User: The target is a DUF1871 domain-containing protein from Bacillota.

Target sequence: MIKMDVRKIINQWDPYSLFPYAPENEYETEIKKIESFVSRNNVKTDLSEFIESIFDFEDISEDKKTLDDIVEKILLV

Starting antibody Fv, numbered sequentially along each chain: VH: EVQLVESGGGLVQPGGSLRLSCAASGFTSIRRYIHWVRQAPGKGLEWVASIILKDGRTYYADSVKGRFTISADTSKNTAYLQMNSLRAEDTAVYYCARLRGRRFAYWGQGTLVTVSS VL: DIQMTQSPSSLSASVGDRVTITCRASQRNIDNRGLAWYQQKPGKAPKLLIYSASTLASGVPSRFSGSRSGTDFTLTISSLQPEDFATYYCQQYDYSSGVTFGQGTKVEIK

Computed backbone of the complex, before any changes:
């Protein structure tokens, strides 16, 4: 199984649309928080709520499919 | 209901300056970031600048770097685009817009900037 | 950089017609999540219709649909209504190349 790391997943997702203009380490704080969280908790709904809390989504209902895809990718790491 | 309202457009000579405003209403703030997108007459849409309100980082299209400055005043729920050294090719309707993910889900009505001698 | 070539540049159609607009990307390796369609009426801001290639935005009538086949992204209006006469733009947003809009397709009443 080829592992994708959390950094690759979050940077490719780019939820704030910062790239290509921002340096590649713009999400480093969020990435480290997610890495710490999943080392302790691998429950899909808990990770989904955690990601929502650190990325400050205003209306998650329209982005739910995207968030579900991202959470599933992270849990496969 | 979310509304974004641009103002400050007008006629200006080449080399002149204008400041555009984008006032937000119907949501708590422009807390994340705001984007400016412009549309020259009869042309398509072009991204111009973005600001991330959390830490104040700003980003610019190459065509406007060094001439335009984006800023915001969160106490007034307002974003600004300071445009200096204006050129004829800057003639456009300027929209403020807000992203959700990789899509512009919220747009203002636009303000016309005409750069002409 | 990813280029988005939109066709046709204009078309004339009657109420009730099926309308298809195509946007072609210059490369195949494109994330669907960055694909969107907008409607713009004269003097108005663009309005989001479709995002993530095929998902309808909130409040958009079901006669609008989006699809992808390879490098071709298609907006379809199954039965054109009087309020659908407008200009339509595709968008690609890519992590490495940023935002590119198509040049637009004007849909006019026949």
């Amino acid at each position: 199984m080829i592992k994708m790391d959390v950094r690759k997943i979050i940077n490719q997702w780019d939820p704030y649309s910062l790239f290509p203009y921002a340096p590649e380490n713009e999400y480093e704080t969020e990435i480290k928080k997610i890495e710490s969280f999943v080392s302790r908790n691998n429950v899909k709904t808990d990770l989904s709520e955690f990601i929502e809390s650190i990325f400050d989504f205003e209306d998650i209902s329209e982005d739910k499919k995207t968030l579900d895809d991202i959470v599933e990718k992270i849990l496969l790491v | 209901e979310v509304q974004l309202v641009e103002s400050g457009g007008g006629l200006v000579q080449p080399g002149g300056s204008l400041r555009l405003s984008c006032a937000a209403s119907g949501f708590t703030s422009i807390r994340r970031y705001i984007h400016w997108v412009r549309q020259a007459p009869g042309k398509g849409l072009e991204w111009v600048a973005s600001i991330i309100l959390k830490d104040g980082r700003t980003y610019y299209a190459d065509s406007v770097k060094g001439r335009f400055t984006i800023s915001a005043d969160t106490s007034k729920n307002t974003a600004y685009l300071q445009m200096n050294s204006l050129r004829a090719e800057d003639t456009a309707v300027y929209y403020c817009a807000r992203l959700r993910g990789r899509r512009f889900a919220y747009w203002g009505q636009g303000t016309l900037v005409t750069v002409s001698s | 950089d990813i280029q988005m070539t939109q066709s046709p540049s204009s078309l004339s159609a009657s109420v009730g017609d099926r309308v298809t607009i195509t946007c072609r990307a210059s490369q195949r390796n494109i994330d669907n999540r960055g694909l969107a369609w907008y409607q713009q009426k004269p003097g108005k801001a663009p309005k989001l219709l479709i995002y993530s290639a095929s998902t309808l935005a909130s409040g958009v009538p079901s006669r609008f649909s989006g699809s992808r086949s390879g490098t071709d992204f298609t907006l379809t209006i199954s039965s054109l209504q009087p309020e659908d006469f407008a200009t339509y733009y595709c968008q690609q947003y890519d992590y490495s190349s940023g935002v590119t809009f198509g040049q637009g397709t004007k849909v006019e009443i026949k």

Reply: All the complexes discussed here are models, so both the structures and the binding outcomes are predicted rather than measured.

User: What happens with heavy-chain Tyr59Arg plus light-chain Arg33Ala/Ser97Arg?

Reply: The variant ranks about level with the start, which remains the parent sequence. Heavy-chain Tyr59, in CDR-H2, originally rests against target Tyr21 and Ala22, while both light-chain residues only graze the target. The variant cannot be placed reliably, so the contacts do not explain why losing the ring is tolerated.

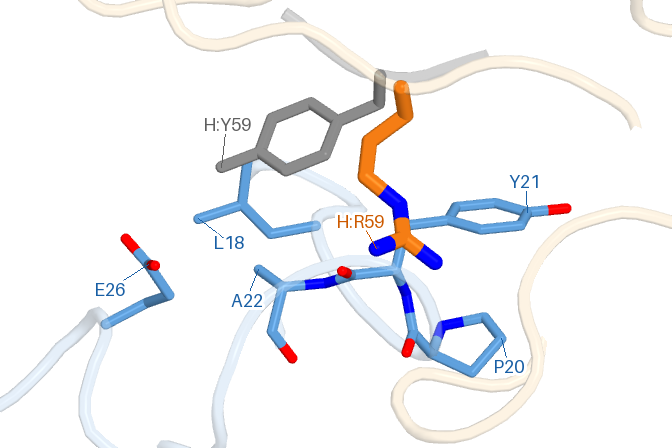
Heavy-chain Tyr59Arg overlaid on the parent pose, with the old side chain gray, the new one orange and target residues, including Tyr21 and Ala22, blue. In every panel, a dashed line is a polar contact in that particular model; a bond that most other predictions lack is treated as absent in the text.

User: What about heavy-chain Arg57Ser/Arg102Gly with light-chain Tyr95Ser?

Reply: This step is predicted to weaken binding. In the parent sequence, heavy-chain Arg57 forms a salt bridge with target Glu26, heavy-chain Arg102 hydrogen-bonds to the backbone of target Gln12 and Trp13, and light-chain Tyr95 lies against target Asn11, Gln12 and Phe19. Such small replacements probably forfeit these interactions, though the new pose is uncertain.

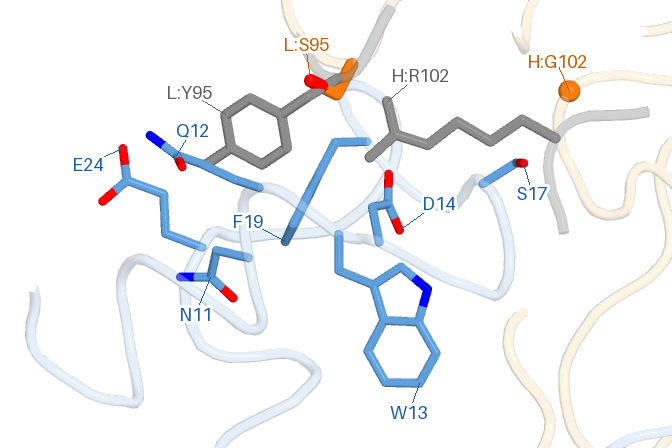
Light-chain Tyr95Ser and heavy-chain Arg102Gly near target Asn11, Gln12, Trp13 and Phe19.

User: And light-chain Tyr93Asn/Gly98Val, in CDR-L3?

Reply: It ranks lower than the parent sequence. Light-chain Tyr93 leans on target Ser17 and hydrogen-bonds to its backbone, while light-chain Gly98 skims target Phe19 and Pro20. Asparagine may fit poorly, or valine may crowd the loop, but there is no dependable pose to distinguish these possibilities.

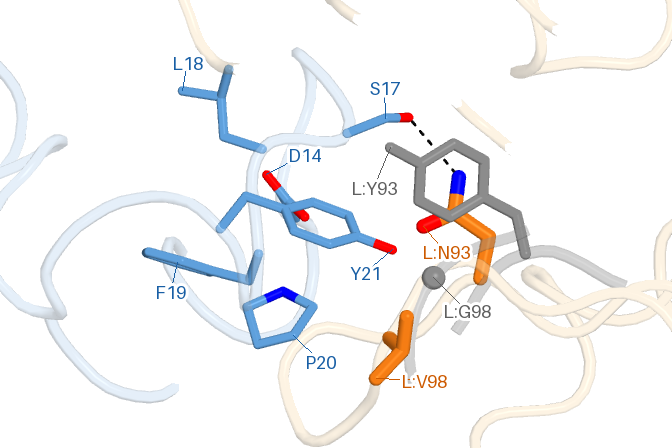
Light-chain Tyr93Asn/Gly98Val beside target Ser17, Phe19 and Pro20.

User: How does heavy-chain Arg102Leu with light-chain Arg33His fare?

Reply: It is a poorer predicted binder. A leucine side chain cannot supply the hydrogen bonds that heavy-chain Arg102 gives the backbone of target Gln12 and Trp13. That is a plausible cost, but the marginally contacting light-chain Arg33 changes too, and the resulting geometry is unresolved.

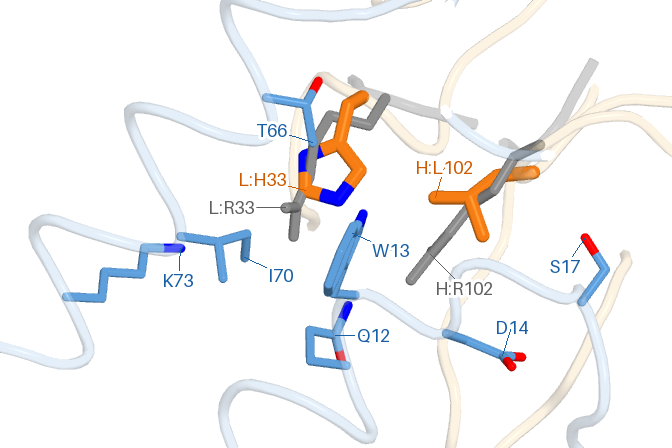
Light-chain Arg33His and heavy-chain Arg102Leu with target Gln12, Trp13 and Thr66.

User: What does heavy-chain Tyr33Leu/Arg100Lys do?

Reply: It is expected to enhance affinity and becomes the parent sequence. In CDR-H1, Tyr33 sits against target Tyr16, whereas Leu33 meets target Leu18 and Tyr21, a suitably hydrophobic patch. In CDR-H3, Arg100 pairs with target Glu62, whereas Lys100 pairs with target Asp59. Heavy-chain Arg31 also gains a salt bridge and a backbone hydrogen bond to target Glu26, and heavy-chain Arg102 gains a salt bridge to target Asp14. The benefit may come from this wider rearrangement, and neither replacement can be credited alone.

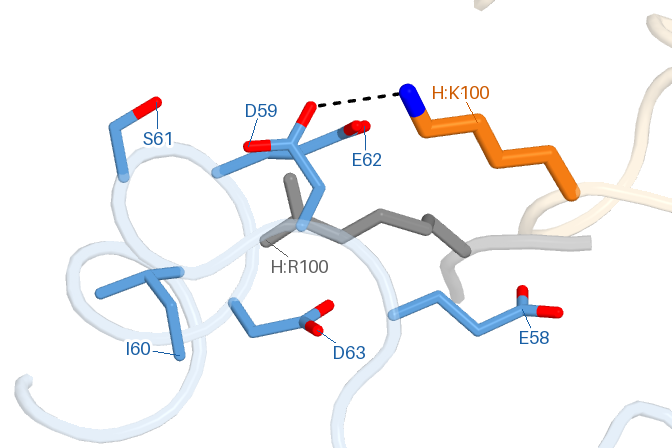
Heavy-chain Arg100Lys near target Asp59 and Glu62.

User: What follows from heavy-chain Ser29Arg/Tyr59Thr/Arg103Asp?

Reply: The variant ranks far lower. In the parent sequence, heavy-chain Ser29 hydrogen-bonds to target Asp56, heavy-chain Tyr59 contacts target Tyr21 and Ala22, and heavy-chain Arg103 pairs with target Glu62. Aspartate could repel that glutamate, but with simultaneous replacements and no trustworthy pose, this is only an inference.

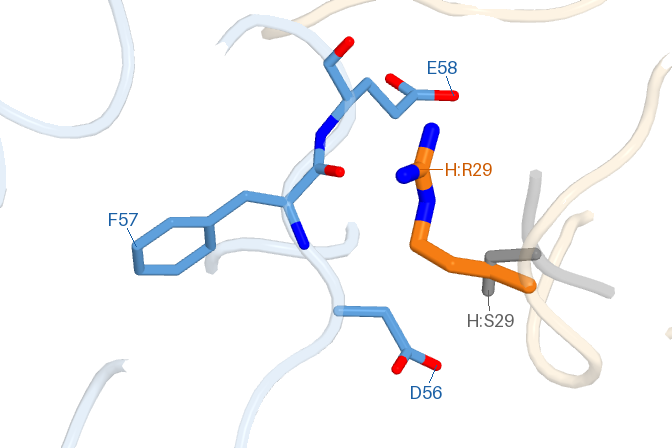
Heavy-chain Ser29Arg overlaid on the parent pose beside target Asp56, Phe57 and Glu58.

User: And heavy-chain Arg98Lys alone?

Reply: That replacement is expected to reduce affinity. Arg98, in CDR-H3, forms a salt bridge with target Glu58, but the lysine finds no stable partner here. Heavy-chain Lys100 and Arg103 also lose their bridges to target Asp59 and Glu62, respectively. Heavy-chain Arg32 picks up target Asp59 and heavy-chain Lys100 touches target Ser61, apparently without compensating. Conserving charge does not guarantee conserving the surrounding network.

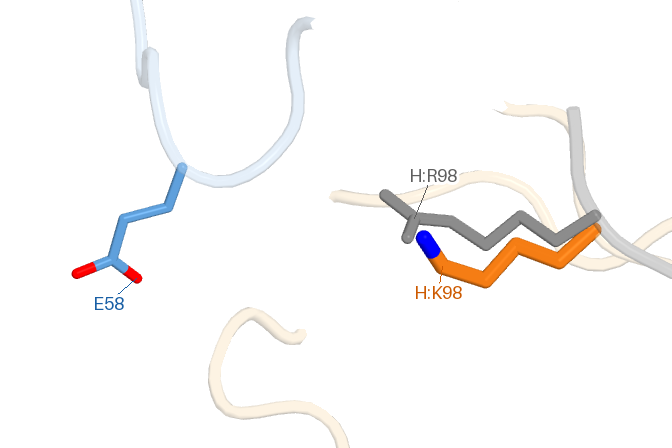
Heavy-chain Arg98Lys with target Glu58.

User: What about heavy-chain Ile30Thr/Arg98Lys with light-chain Tyr93Leu?

Reply: This combination is superior by the score and is carried forward. Here heavy-chain Lys98 retains the salt bridge to target Glu58, so its effect seems to depend on the accompanying replacements. Heavy-chain position 30 makes no lasting contact before or after. Light-chain Leu93 gives up the tyrosine's hydrogen bonds to the backbone of target Ser17 and Phe19 without settling on a new partner. The contacts do not explain the gain.

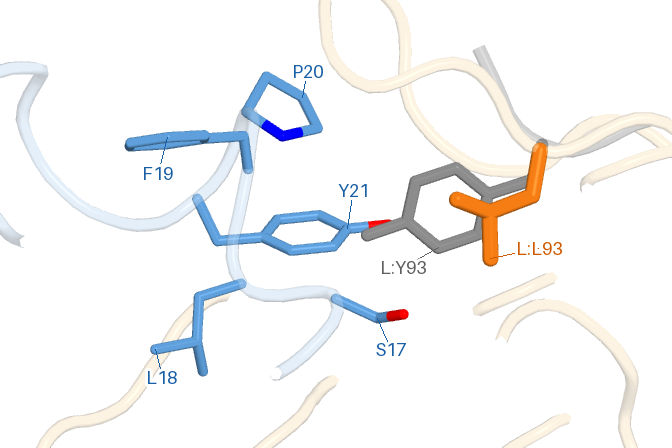
Light-chain Tyr93Leu near target Ser17, Phe19 and Tyr21.

User: How does heavy-chain Arg57Met with light-chain Val99Ile compare?

Reply: It is a much poorer predicted binder. Heavy-chain Met57 touches target Pro23 in place of the arginine's salt bridge to target Glu26. Light-chain Ile99 lies against target Tyr21 and makes a backbone hydrogen bond to it, where valine only brushes it, but heavy-chain Leu33 loses its own contact with that tyrosine. The new interactions probably fail to repay those lost.

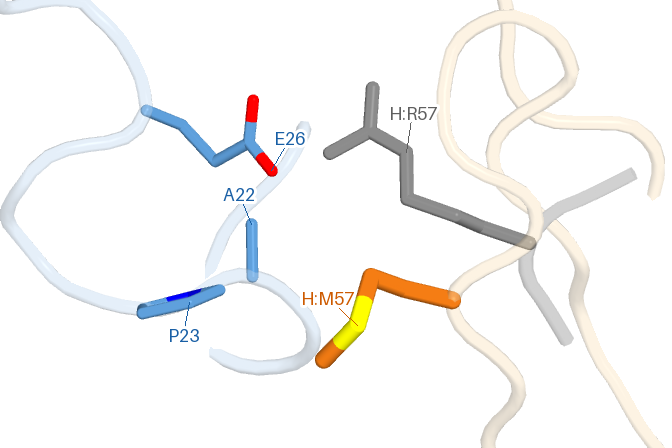
Heavy-chain Arg57Met beside target Ala22, Pro23 and Glu26.

User: What is the result of heavy-chain Arg31Asp/Lys100Arg?

Reply: It is predicted to weaken binding greatly. In the parent sequence, heavy-chain Arg31 lies along target Tyr16 and bridges to target Glu26 and Glu30, while heavy-chain Lys100 bridges to target Asp59 and Glu62. The variant's placement is uncertain, but an aspartate facing glutamates is a likely liability. Restoring arginine at position 100 may also contribute.

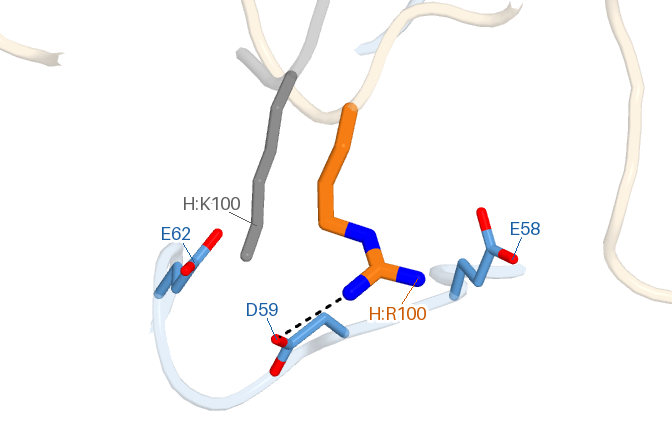
Heavy-chain Lys100Arg with target Glu58, Asp59 and Glu62.

User: And heavy-chain Leu99Ser with light-chain Asp94Tyr?

Reply: This step is far inferior by the score. Heavy-chain Leu99 only grazes target Ser17 and Glu58, as light-chain Asp94 does target Phe19 and Pro20. Such slight contacts do not account for the drop, and the variant has no reliable pose. Altered loop shape is one possibility.

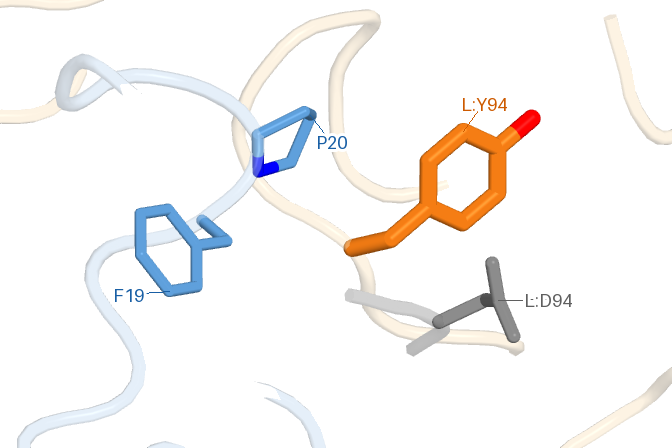
Light-chain Asp94Tyr overlaid on the parent pose near target Phe19 and Pro20.

User: What happens with heavy-chain Thr30Ile/Lys98Asn?

Reply: It ranks far below the parent sequence. Heavy-chain Thr30 has no persistent target contact, while heavy-chain Lys98 pairs with target Glu58. Neutral asparagine cannot form that salt bridge, which may explain the loss, although the new arrangement is unclear and the return to isoleucine could matter too.

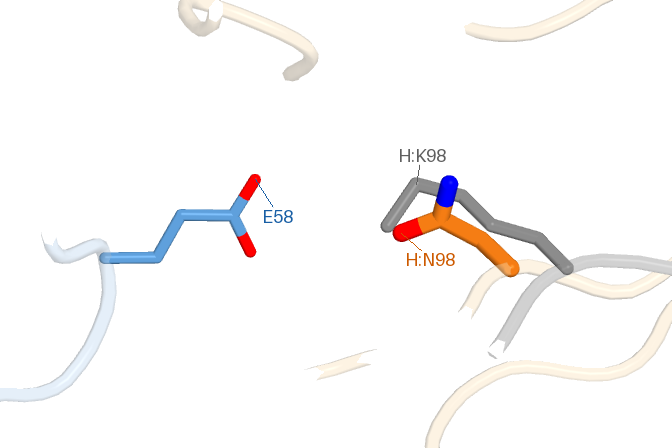
Heavy-chain Lys98Asn beside target Glu58.

User: How about light-chain Tyr95Leu?

Reply: This replacement is predicted to strengthen binding and joins the parent sequence. Leucine keeps the tyrosine's contacts with target Gln12 and Phe19, while heavy-chain Tyr59 loses touch with target Ala22. A smaller nonpolar side chain may fit this surface more comfortably, though no new contact accounts for the improvement.

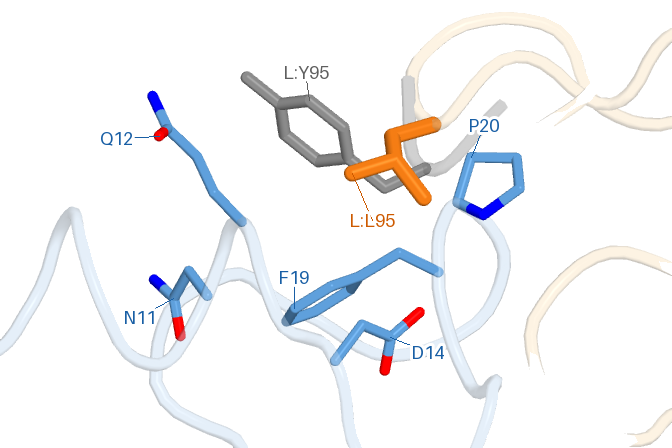
Light-chain Tyr95Leu near target Gln12 and Phe19.

User: What does light-chain Asn29Val/Ser96Tyr do?

Reply: The pair ranks higher and is kept. Position 29, in CDR-L1, has no stable target contact with either residue, and position 96, in CDR-L3, still only skims target Pro20. Heavy-chain Arg102 gains a hydrogen bond to the backbone of target Phe19, suggesting an indirect effect that cannot be assigned to either replacement.

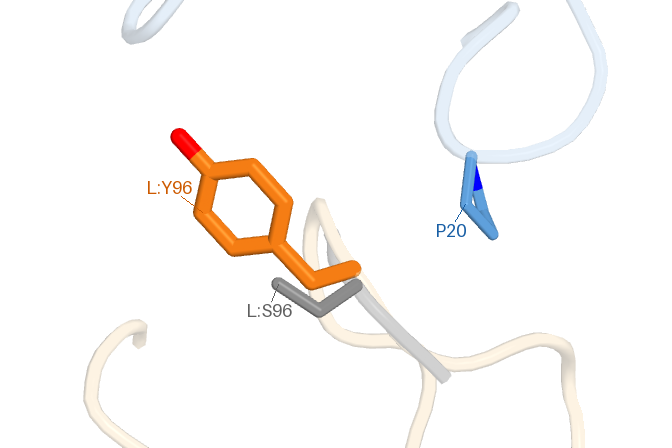
Light-chain Ser96Tyr with target Pro20.

User: And heavy-chain Leu99Ala?

Reply: It is expected to reduce affinity sharply. Leu99 makes only glancing contact with target Ser17 and Glu58, and the alanine variant cannot be positioned with confidence. Because nothing else changes, the leucine itself matters to the prediction, perhaps by bracing CDR-H3 so that its charged neighbors reach the target. That would also fit the earlier step containing serine here.

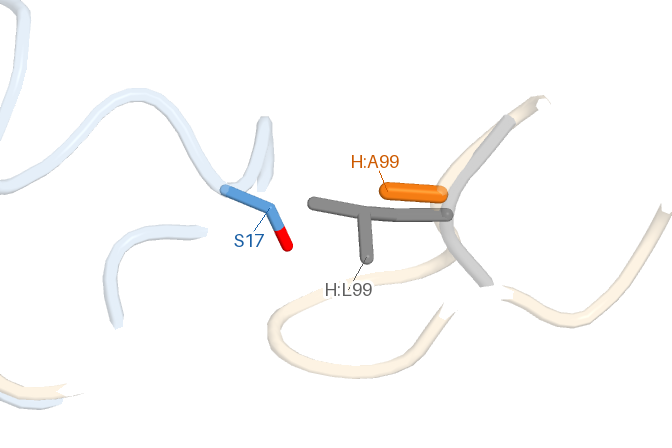
Heavy-chain Leu99Ala overlaid on the parent pose beside target Ser17.

User: Which design comes out best overall?

Reply: It carries heavy-chain Ile30Thr/Tyr33Leu/Arg98Lys/Arg100Lys and light-chain Asn29Val/Tyr93Leu/Tyr95Leu/Ser96Tyr. It ranks far higher than the start, with moderate confidence in its predicted interface.

Its sequence: VH: EVQLVESGGGLVQPGGSLRLSCAASGFTSTRRLIHWVRQAPGKGLEWVASIILKDGRTYYADSVKGRFTISADTSKNTAYLQMNSLRAEDTAVYYCAKLKGRRFAYWGQGTLVTVSS VL: DIQMTQSPSSLSASVGDRVTITCRASQRVIDNRGLAWYQQKPGKAPKLLIYSASTLASGVPSRFSGSRSGTDFTLTISSLQPEDFATYYCQQLDLYSGVTFGQGTKVEIK

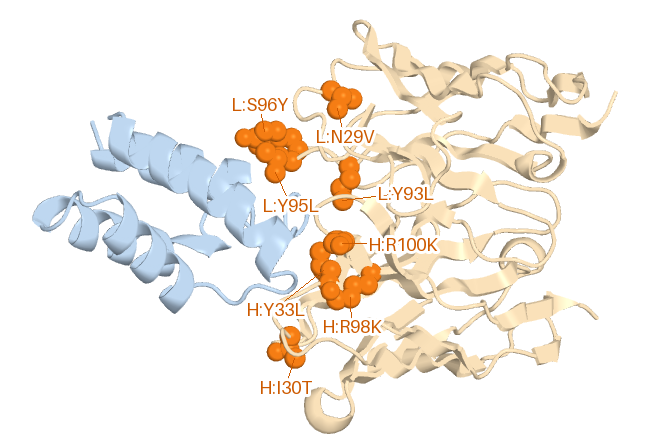
The whole final complex, with the target pale blue, the binder pale orange and side chains that differ from the start as orange spheres.

User: What does this target want from a binder?

Reply: The predictions favor positive heavy-chain side chains facing the target's acidic residues. Arg31 and Arg57 meet target Glu26, with Arg31 also reaching target Glu30. Arg32 and Lys98 meet target Glu58, Lys100 and Arg103 meet target Glu62, Lys100 also meets target Asp59, and Arg102 meets target Asp14.

They also favor nonpolar and aromatic cover for target Leu18, Phe19 and Tyr21, supplied in the final model by heavy-chain Leu33, Trp47, Ile52 and Tyr59 and light-chain Leu93 and Leu95. Hydrogen bonds from heavy-chain Ser29 and Gly101 and light-chain Arg33 and Val99 complete the interface.

They disfavor shrinking heavy-chain Leu99, despite its slight contact. Variants that remove or reverse the positive charge at heavy-chain positions 31, 57, 98, 102 or 103 all rank lower, though each also carries other replacements. Even exchanging arginine for lysine needs judging in the context of the whole sequence.